The target was a ricin B lectin domain-containing protein.

Target sequence: MSAHTAPVVEAGTYRLRNVASGLLLEVYGAKTGGGANVQQGEENGSAAQLWQVSPVHDGAALHHLVNAHSGKRLDVANASTENGANIQQWRANNFGAQEWLIEQHLEAPGTVTLVSFVSGLVLEVAEGSTEDGANVQQWEDTDSPGQWWQLEPVPHSA

Starting minibinder: KRKRTAQLSFFGETLDIAAFYSQDPEFIEYVRKRAEEIKAAGLKPSSPEMKELRKKLIEARGKVLEERSKQ

Modelled complex:
Amino acid sequence: MSAHTAPVVEAGTYRLRNVASGLLLEVYGAKTGGGANVQQGEENGSAAQLWQVSPVHDGAALHHLVNAHSGKRLDVANASTENGANIQQWRANNFGAQEWLIEQHLEAPGTVTLVSFVSGLVLEVAEGSTEDGANVQQWEDTDSPGQWWQLEPVPHSA
Amino acid sequence: KRKRTAQLSFFGETLDIAAFYSQDPEFIEYVRKRAEEIKAAGLKPSSPEMKELRKKLIEARGKVLEERSKQ
């Protein structure tokens, strides 16, 4: 029974471009270690700005976002449920801090809001900053462009 | 306020995870009933009530996944 008519985000590799700034979600310094910070940055061609998006299990609406450079997951630090908690990369675990509901904007195809399963808060660039290197955190959904991300698919080697 | 959609709502996904991982019908029914109550009350996904429900779900799922890794 298909009570849900929402389009499915195809599993694949994406750039995530912040709507407010035009900058990309990235792991700072292309670091590979757990706990390395996630921020926004100017597009630079690095795999640290690429995210492999897939459902947590077959048919799930929750997704993992895996950094293509490090192989680590987008993670709410300490599985915090608080506004302003930092976002990092971290090794795979089942604490719920690495699972994201992707809410597609009906009036802006390809634009999404990413809701953390552990907290119900959304991925944002802090304070809607447009600066290169500005930090990414979770915050209460305010329906603001700093909390909106355009999913830009990266094709397979075709 | 922009309209948004997902494959499942945040509340529906909570129930879907419970049903996928738990084999305890009492727990699944608890999650269903609680999620519906929270949604009907107009409470946000970030509400303390929903955070508490998700914490219980995460703990239950963790136990199931741990047991599967031993087999």
């Amino acid at each position: 029974m298909s009570a849900h008519t929402a389009p499915v985000v195809e599993a694949g590799t994406y750039r995530l471009r912040n709507v407010a700034s035009g900058l990309l979600l990235e792991v700072y310094g292309a670091k590979t270690g757990g706990g390395a910070n996630v921020q926004q940055g100017e597009e630079n061609g690095s795999a640290a700005q690429l995210w492999q998006v897939s459902p947590v299990h077959d048919g799930a609406a929750l997704h993992h976002l895996v950094n293509a450079h490090s192989g680590k997951r987008l993670d709410v630090a300490n599985a915090s449920t608080e506004n302003g908690a930092n976002i990092q990369q971290w090794r795979a675990n089942n604490f719920g801090a690495q699972e994201w509901l992707i809410e597609q904007h009906l009036e802006a195809p390809g634009t999404v809001t990413l809701v953390s399963f552990v907290s119900g808060l959304v991925l944002e660039v802090a304070e809607g900053s447009t600066e290169d290197g500005a930090n990414v955190q979770q915050w209460e959904d305010t329906d603001s462009p700093g909390q909106w991300w355009q999913l830009e698919p990266v094709p397979h080697s075709a | 306020k922009r309209k948004r959609t997902a494959q499942l709502s945040f509340f529906g996904e909570t129930l879907d995870i419970a049903a996928f991982y738990s084999q305890d019908p009492e727990f699944i029914e608890y999650v269903r009933k609680r999620a519906e109550e929270i949604k009907a009350a107009g409470l946000k996904p970030s509400s303390p009530e929903m955070k508490e429900l998700r914490k219980k779900l995460i703990e239950a799922r963790g136990k199931v996944l741990e047991e599967r890794s031993k087999q």

Every structure and binding effect described here was predicted by computation, not measured.

K1M+I58V was predicted to bind more weakly than the starting design, which remained the running best. Ile58, in the binder's third helix, had rested against target Phe95, Gly96 and Phe117, whereas the shorter valine kept only Phe95. At the N-terminus, methionine only grazed target Asp143, which lysine had contacted. Either mutation could have been responsible.

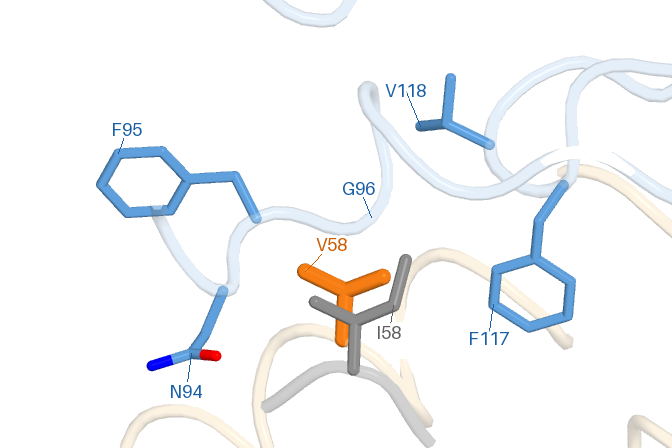
I58V, with the old side chain gray, the new one orange, and target residues including Phe95 and Phe117 blue. Each close-up shows one of several predicted models, with close polar atoms joined by dashes; only those that persist from model to model count as bonds in the text.

K51Y was expected to be a weaker binder. Tyrosine in this third-helix position still touched target Thr81 but lost lysine's hydrogen bond to its backbone, a plausible cause. The bond from binder Ser46 to target Glu140 also disappeared.

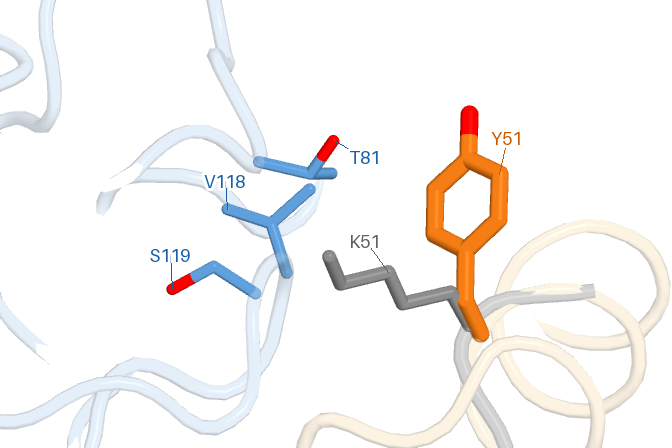
K51Y beside target Thr81, Val118 and Ser119.

Q7N+Y21K was predicted to bind far worse. Gln7, in the binder's N-terminal loop, had lain against target Val8 and Ala61, while first-helix Tyr21 had skimmed target His57. The mutant could not be placed reliably, leaving the cause unresolved.

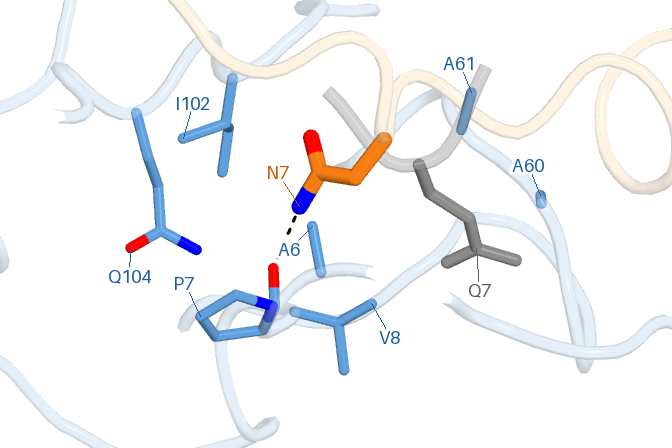
Q7N near target Val8, Ala60 and Ala61.

Q7D was predicted to be neutral and was not kept. Aspartate gave up glutamine's contacts with target Val8 and Ala61, suggesting that these were dispensable or offset by small gains elsewhere.

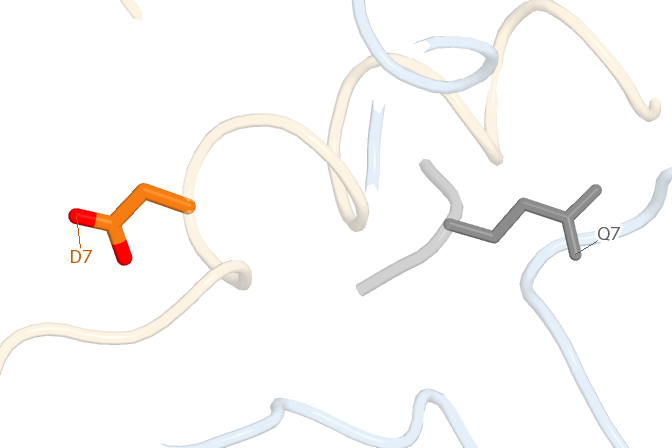
Q7D, with the old binder overlaid on the new pose and no target residue near enough to draw.

R54W was predicted to be strongly deleterious. From the third helix, Arg54 had leaned on target Phe117 and hydrogen-bonded to the backbone of Phe117 and Ser119. No dependable complex emerged with tryptophan, whose rigid bulk may not have fitted there.

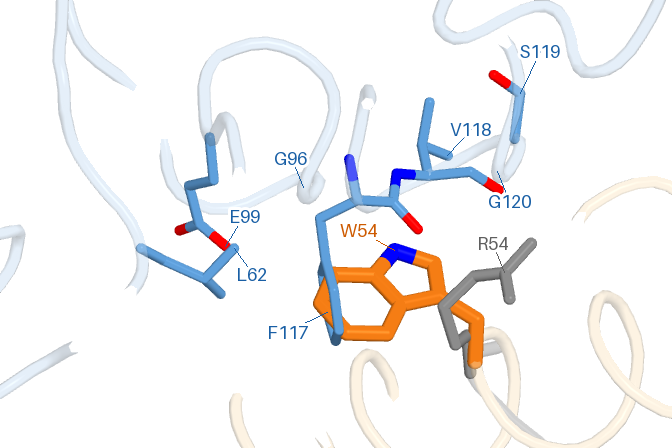
R54W laid onto the earlier pose, near target Phe117, Val118 and Ser119.

The L65E mutant was predicted to bind worse. Both side chains reached target Asn94 from the third helix, but binder Gln7, Leu8 and Phe10 lost contacts elsewhere. The local contacts did not explain the decline.

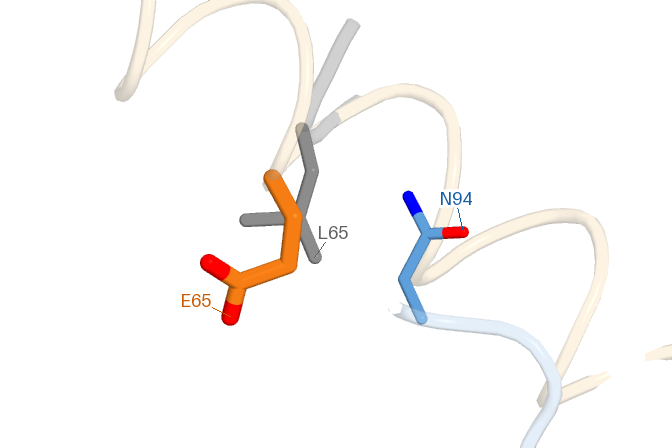
L65E next to target Asn94.

With R4H, the binder was predicted to bind more weakly. Its loop residue Arg4 had formed salt bridges with target Glu103, Asp141 and Asp143. Histidine, shorter and mostly uncharged, held no stable contact, and binder Arg2 lost its hydrogen bonds too. This acidic patch appeared to need a long, positive side chain.

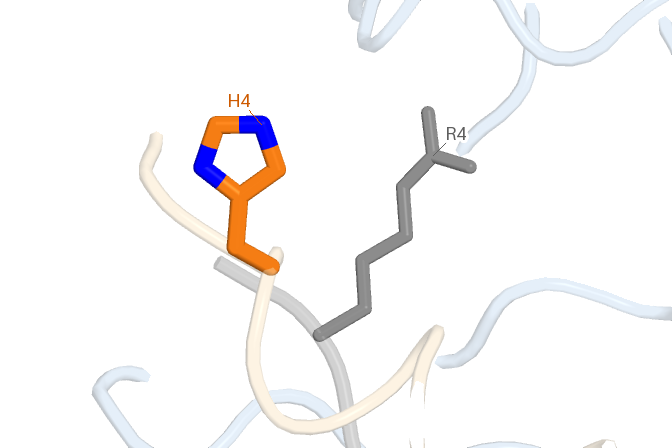
R4H, with the old binder superposed on the new pose and no target residue within drawing range.

D16Q was predicted to bind more tightly and became the running best. In the first helix, aspartate had brushed only target His57; glutamine also approached Gly59, Ala60 and Ala61, and binder Ile17 gained contact with target Phe117. A longer, neutral side chain probably sat more comfortably along this target loop.

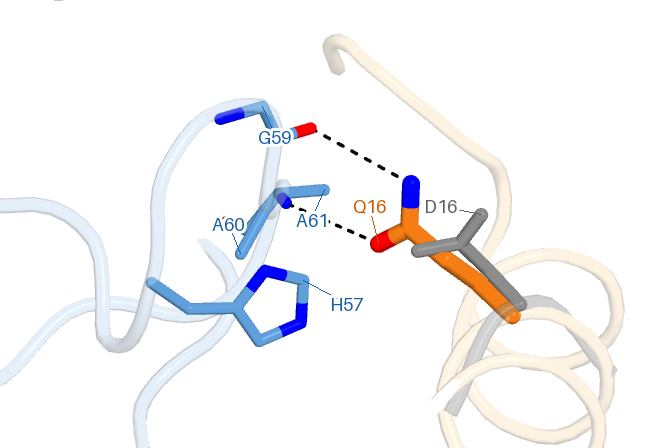
D16Q alongside target His57, Gly59, Ala60 and Ala61.

L57V, added to D16Q, was predicted to be beneficial and was carried forward. The third-helix leucine had made only glancing contact with target Phe117, and valine made no lasting contact, so the interface offered no clear explanation.

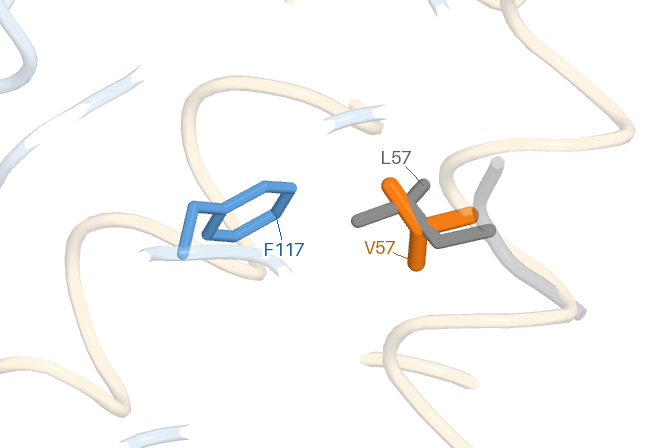
L57V near target Phe117.

R4G+K51R was expected to be a much weaker binder than the running best. Arg51 preserved lysine's hydrogen bond to target Thr81, but Gly4 abandoned the acidic patch. Binder Arg2 took over salt bridges to target Asp141 and Asp143, while binder Thr5 lost its backbone pairing with target Gln104. This pointed to R4G, although neither mutation was tested alone.

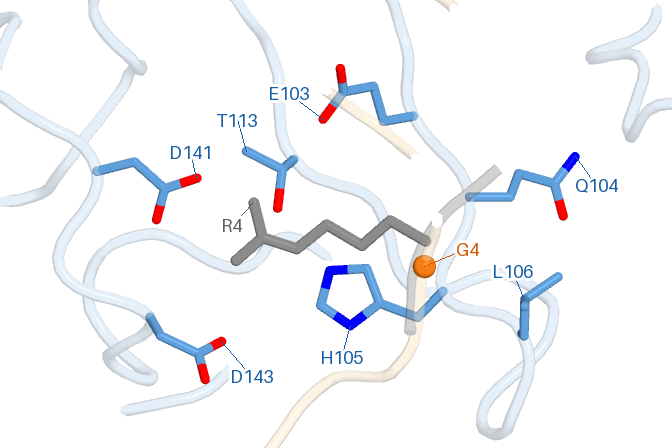
R4G with target Glu103, Leu106, Asp141 and Asp143.

F20Y was predicted to bind about as well as the running best and was set aside. Either ring lay against target His57 from the first helix, and the added hydroxyl found no partner.

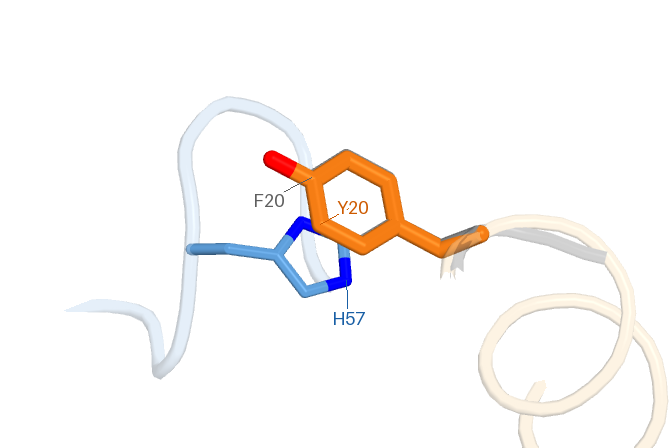
F20Y beside target His57.

R54K+R61H was predicted to bind far more weakly. Both third-helix arginines had donated hydrogen bonds to the target backbone, Arg54 around Phe117 and Arg61 at Asn94, and Arg61 had also paired with target Glu99. The shorter replacements may have missed these partners, but the mutant's placement was too uncertain to tell.

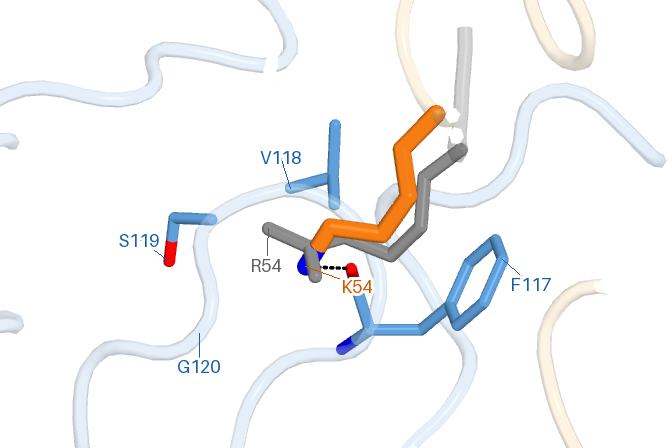
R54K near target Phe117, Val118, Ser119 and Gly120.

K51M was predicted to be deleterious. Like tyrosine earlier, methionine stayed against target Thr81 without bonding to its backbone, strengthening the inference that this position needed a well-placed hydrogen-bond donor.

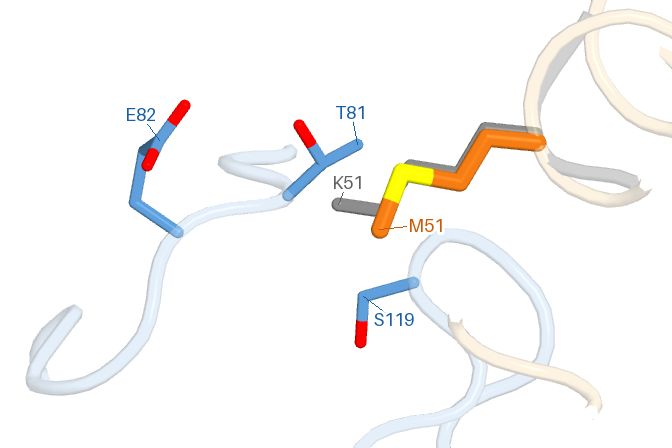
K51M with target Thr81, Glu82 and Ser119.

The A6V mutant was predicted to bind worse. In the binder's N-terminal loop, valine touched target Leu101 and Glu103 just as alanine had. The contacts gave no reason, though a branched side chain might have strained the loop.

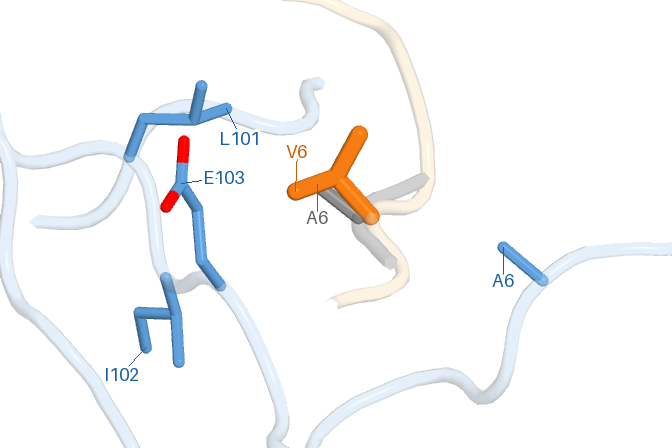
A6V against target Leu101 and Glu103.

A6G+T14I was expected to be a far weaker binder. Glycine nearly lost touch with target Leu101 and Glu103, while first-helix Ile14 met target Phe117 more fully than threonine had. Removing alanine's methyl group may have loosened the loop, but harm from isoleucine could not be excluded.

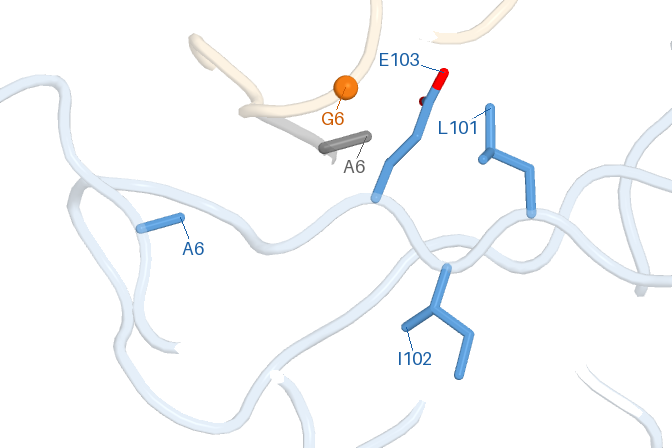
A6G near target Leu101, Ile102 and Glu103.

A6W+Q7V was predicted to be strongly deleterious. Tryptophan left target Leu101 and Glu103 and only skimmed the target's own Ala6. Valine touched target Thr5 and lacked glutamine's hydrogen bonds to the backbone of target Val9 and Ala60. The loop seemed displaced, perhaps by the large indole, though the two effects were not separated.

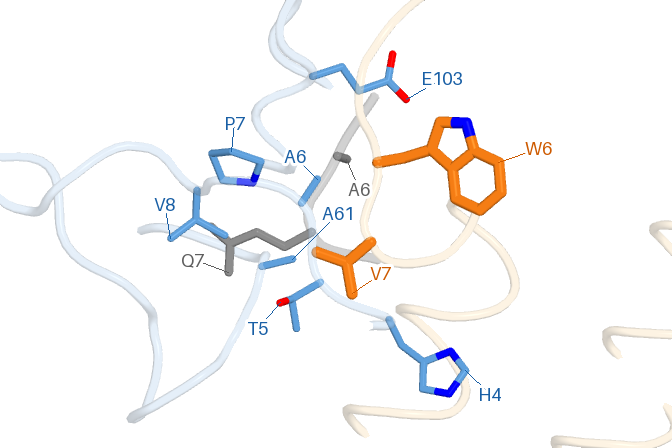
A6W+Q7V among target Thr5, Ala6, Val8, Ala61 and Glu103.

E13A was predicted to bind better and joined D16Q and L57V in the running best. This first-helix position lost its hydrogen bond to the backbone of target Ala61 but still touched Leu62. Meanwhile, binder Thr14 settled against target Phe117, and binder Gln16 engaged target His57 and the Gly59 backbone. The smaller residue may have let the helix sit closer.

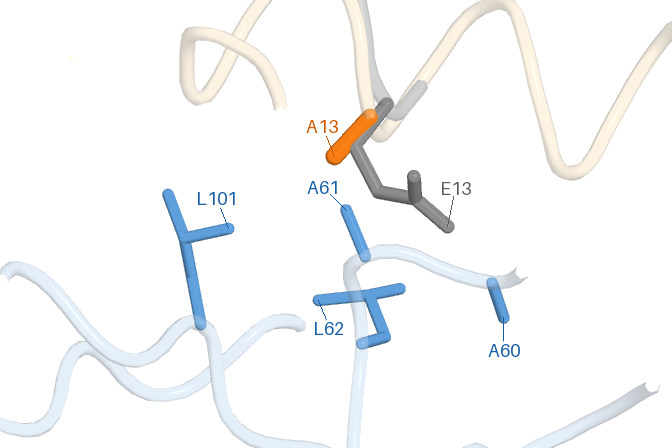
E13A beside target Ala60, Ala61 and Leu62.

F20T+R54V was predicted to bind more tightly and was kept. Thr20 retained contact with target His57 and added a hydrogen bond to it. Val54 exchanged arginine's backbone hydrogen bonds for nonpolar contact with target Phe117 and Val118, and binder Ile58 also reached Val118. Arginine was therefore not essential at position 54, although neither mutation could be credited alone.

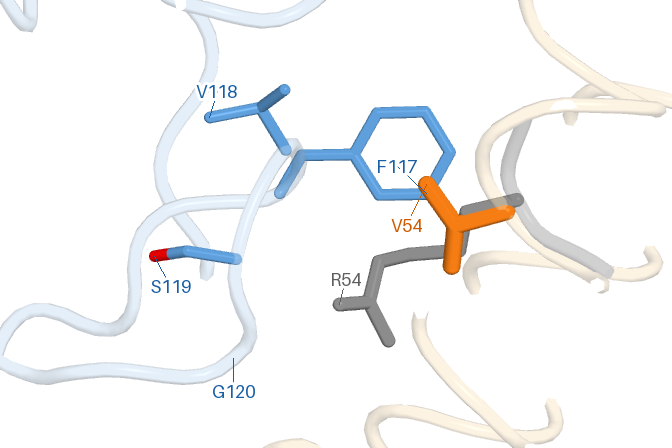
R54V with target Phe117, Val118 and Ser119.

The best design overall, D16Q+L57V+E13A+F20T+R54V, had a confidently modelled interface and was predicted to bind far more tightly than the start.

Final sequence: KRKRTAQLSFFGATLQIAATYSQDPEFIEYVRKRAEEIKAAGLKPSSPEMKELVKKVIEARGKVLEERSKQ

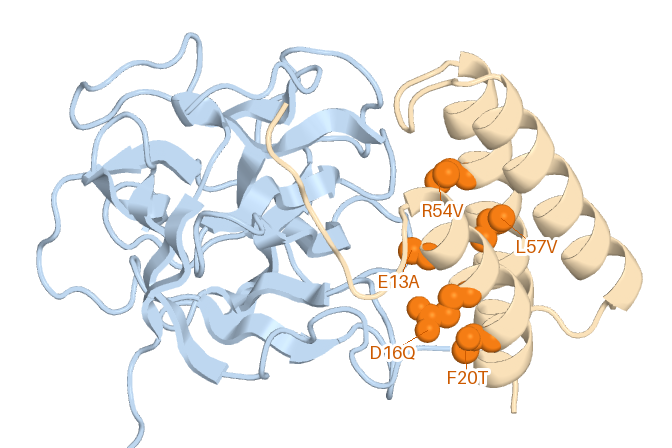
The final complex, with the target pale blue, the binder pale orange and side chains that differ from the start as orange spheres.

For this target, the predictions favored an N-terminal binder loop whose backbone paired with target Gln104 and Leu106. Within that loop, they preferred arginine at position 4, facing target Glu103, Asp141 and Asp143, and alanine at position 6, against target Leu101. Along the first helix, where Phe10 met a hydrophobic patch, they favored a small residue at 13 and neutral glutamine at 16 beside the target loop from His57 to Leu62.

On the third helix, the preferred design had a hydrogen-bond donor at 51 for target Thr81, valine at 57, isoleucine at 58 against target Phe95 and Phe117, arginine at 61 for target Glu99, and leucine at 65. A compact nonpolar residue at 54 was favored together with threonine at 20; support for those two, and for 58 and 61, came only from paired mutations. The predictions argued against removing the long positive side chain at 4, changing the size of residue 6, losing the hydrogen bond at 51, or placing tryptophan at 54 or glutamate at 65.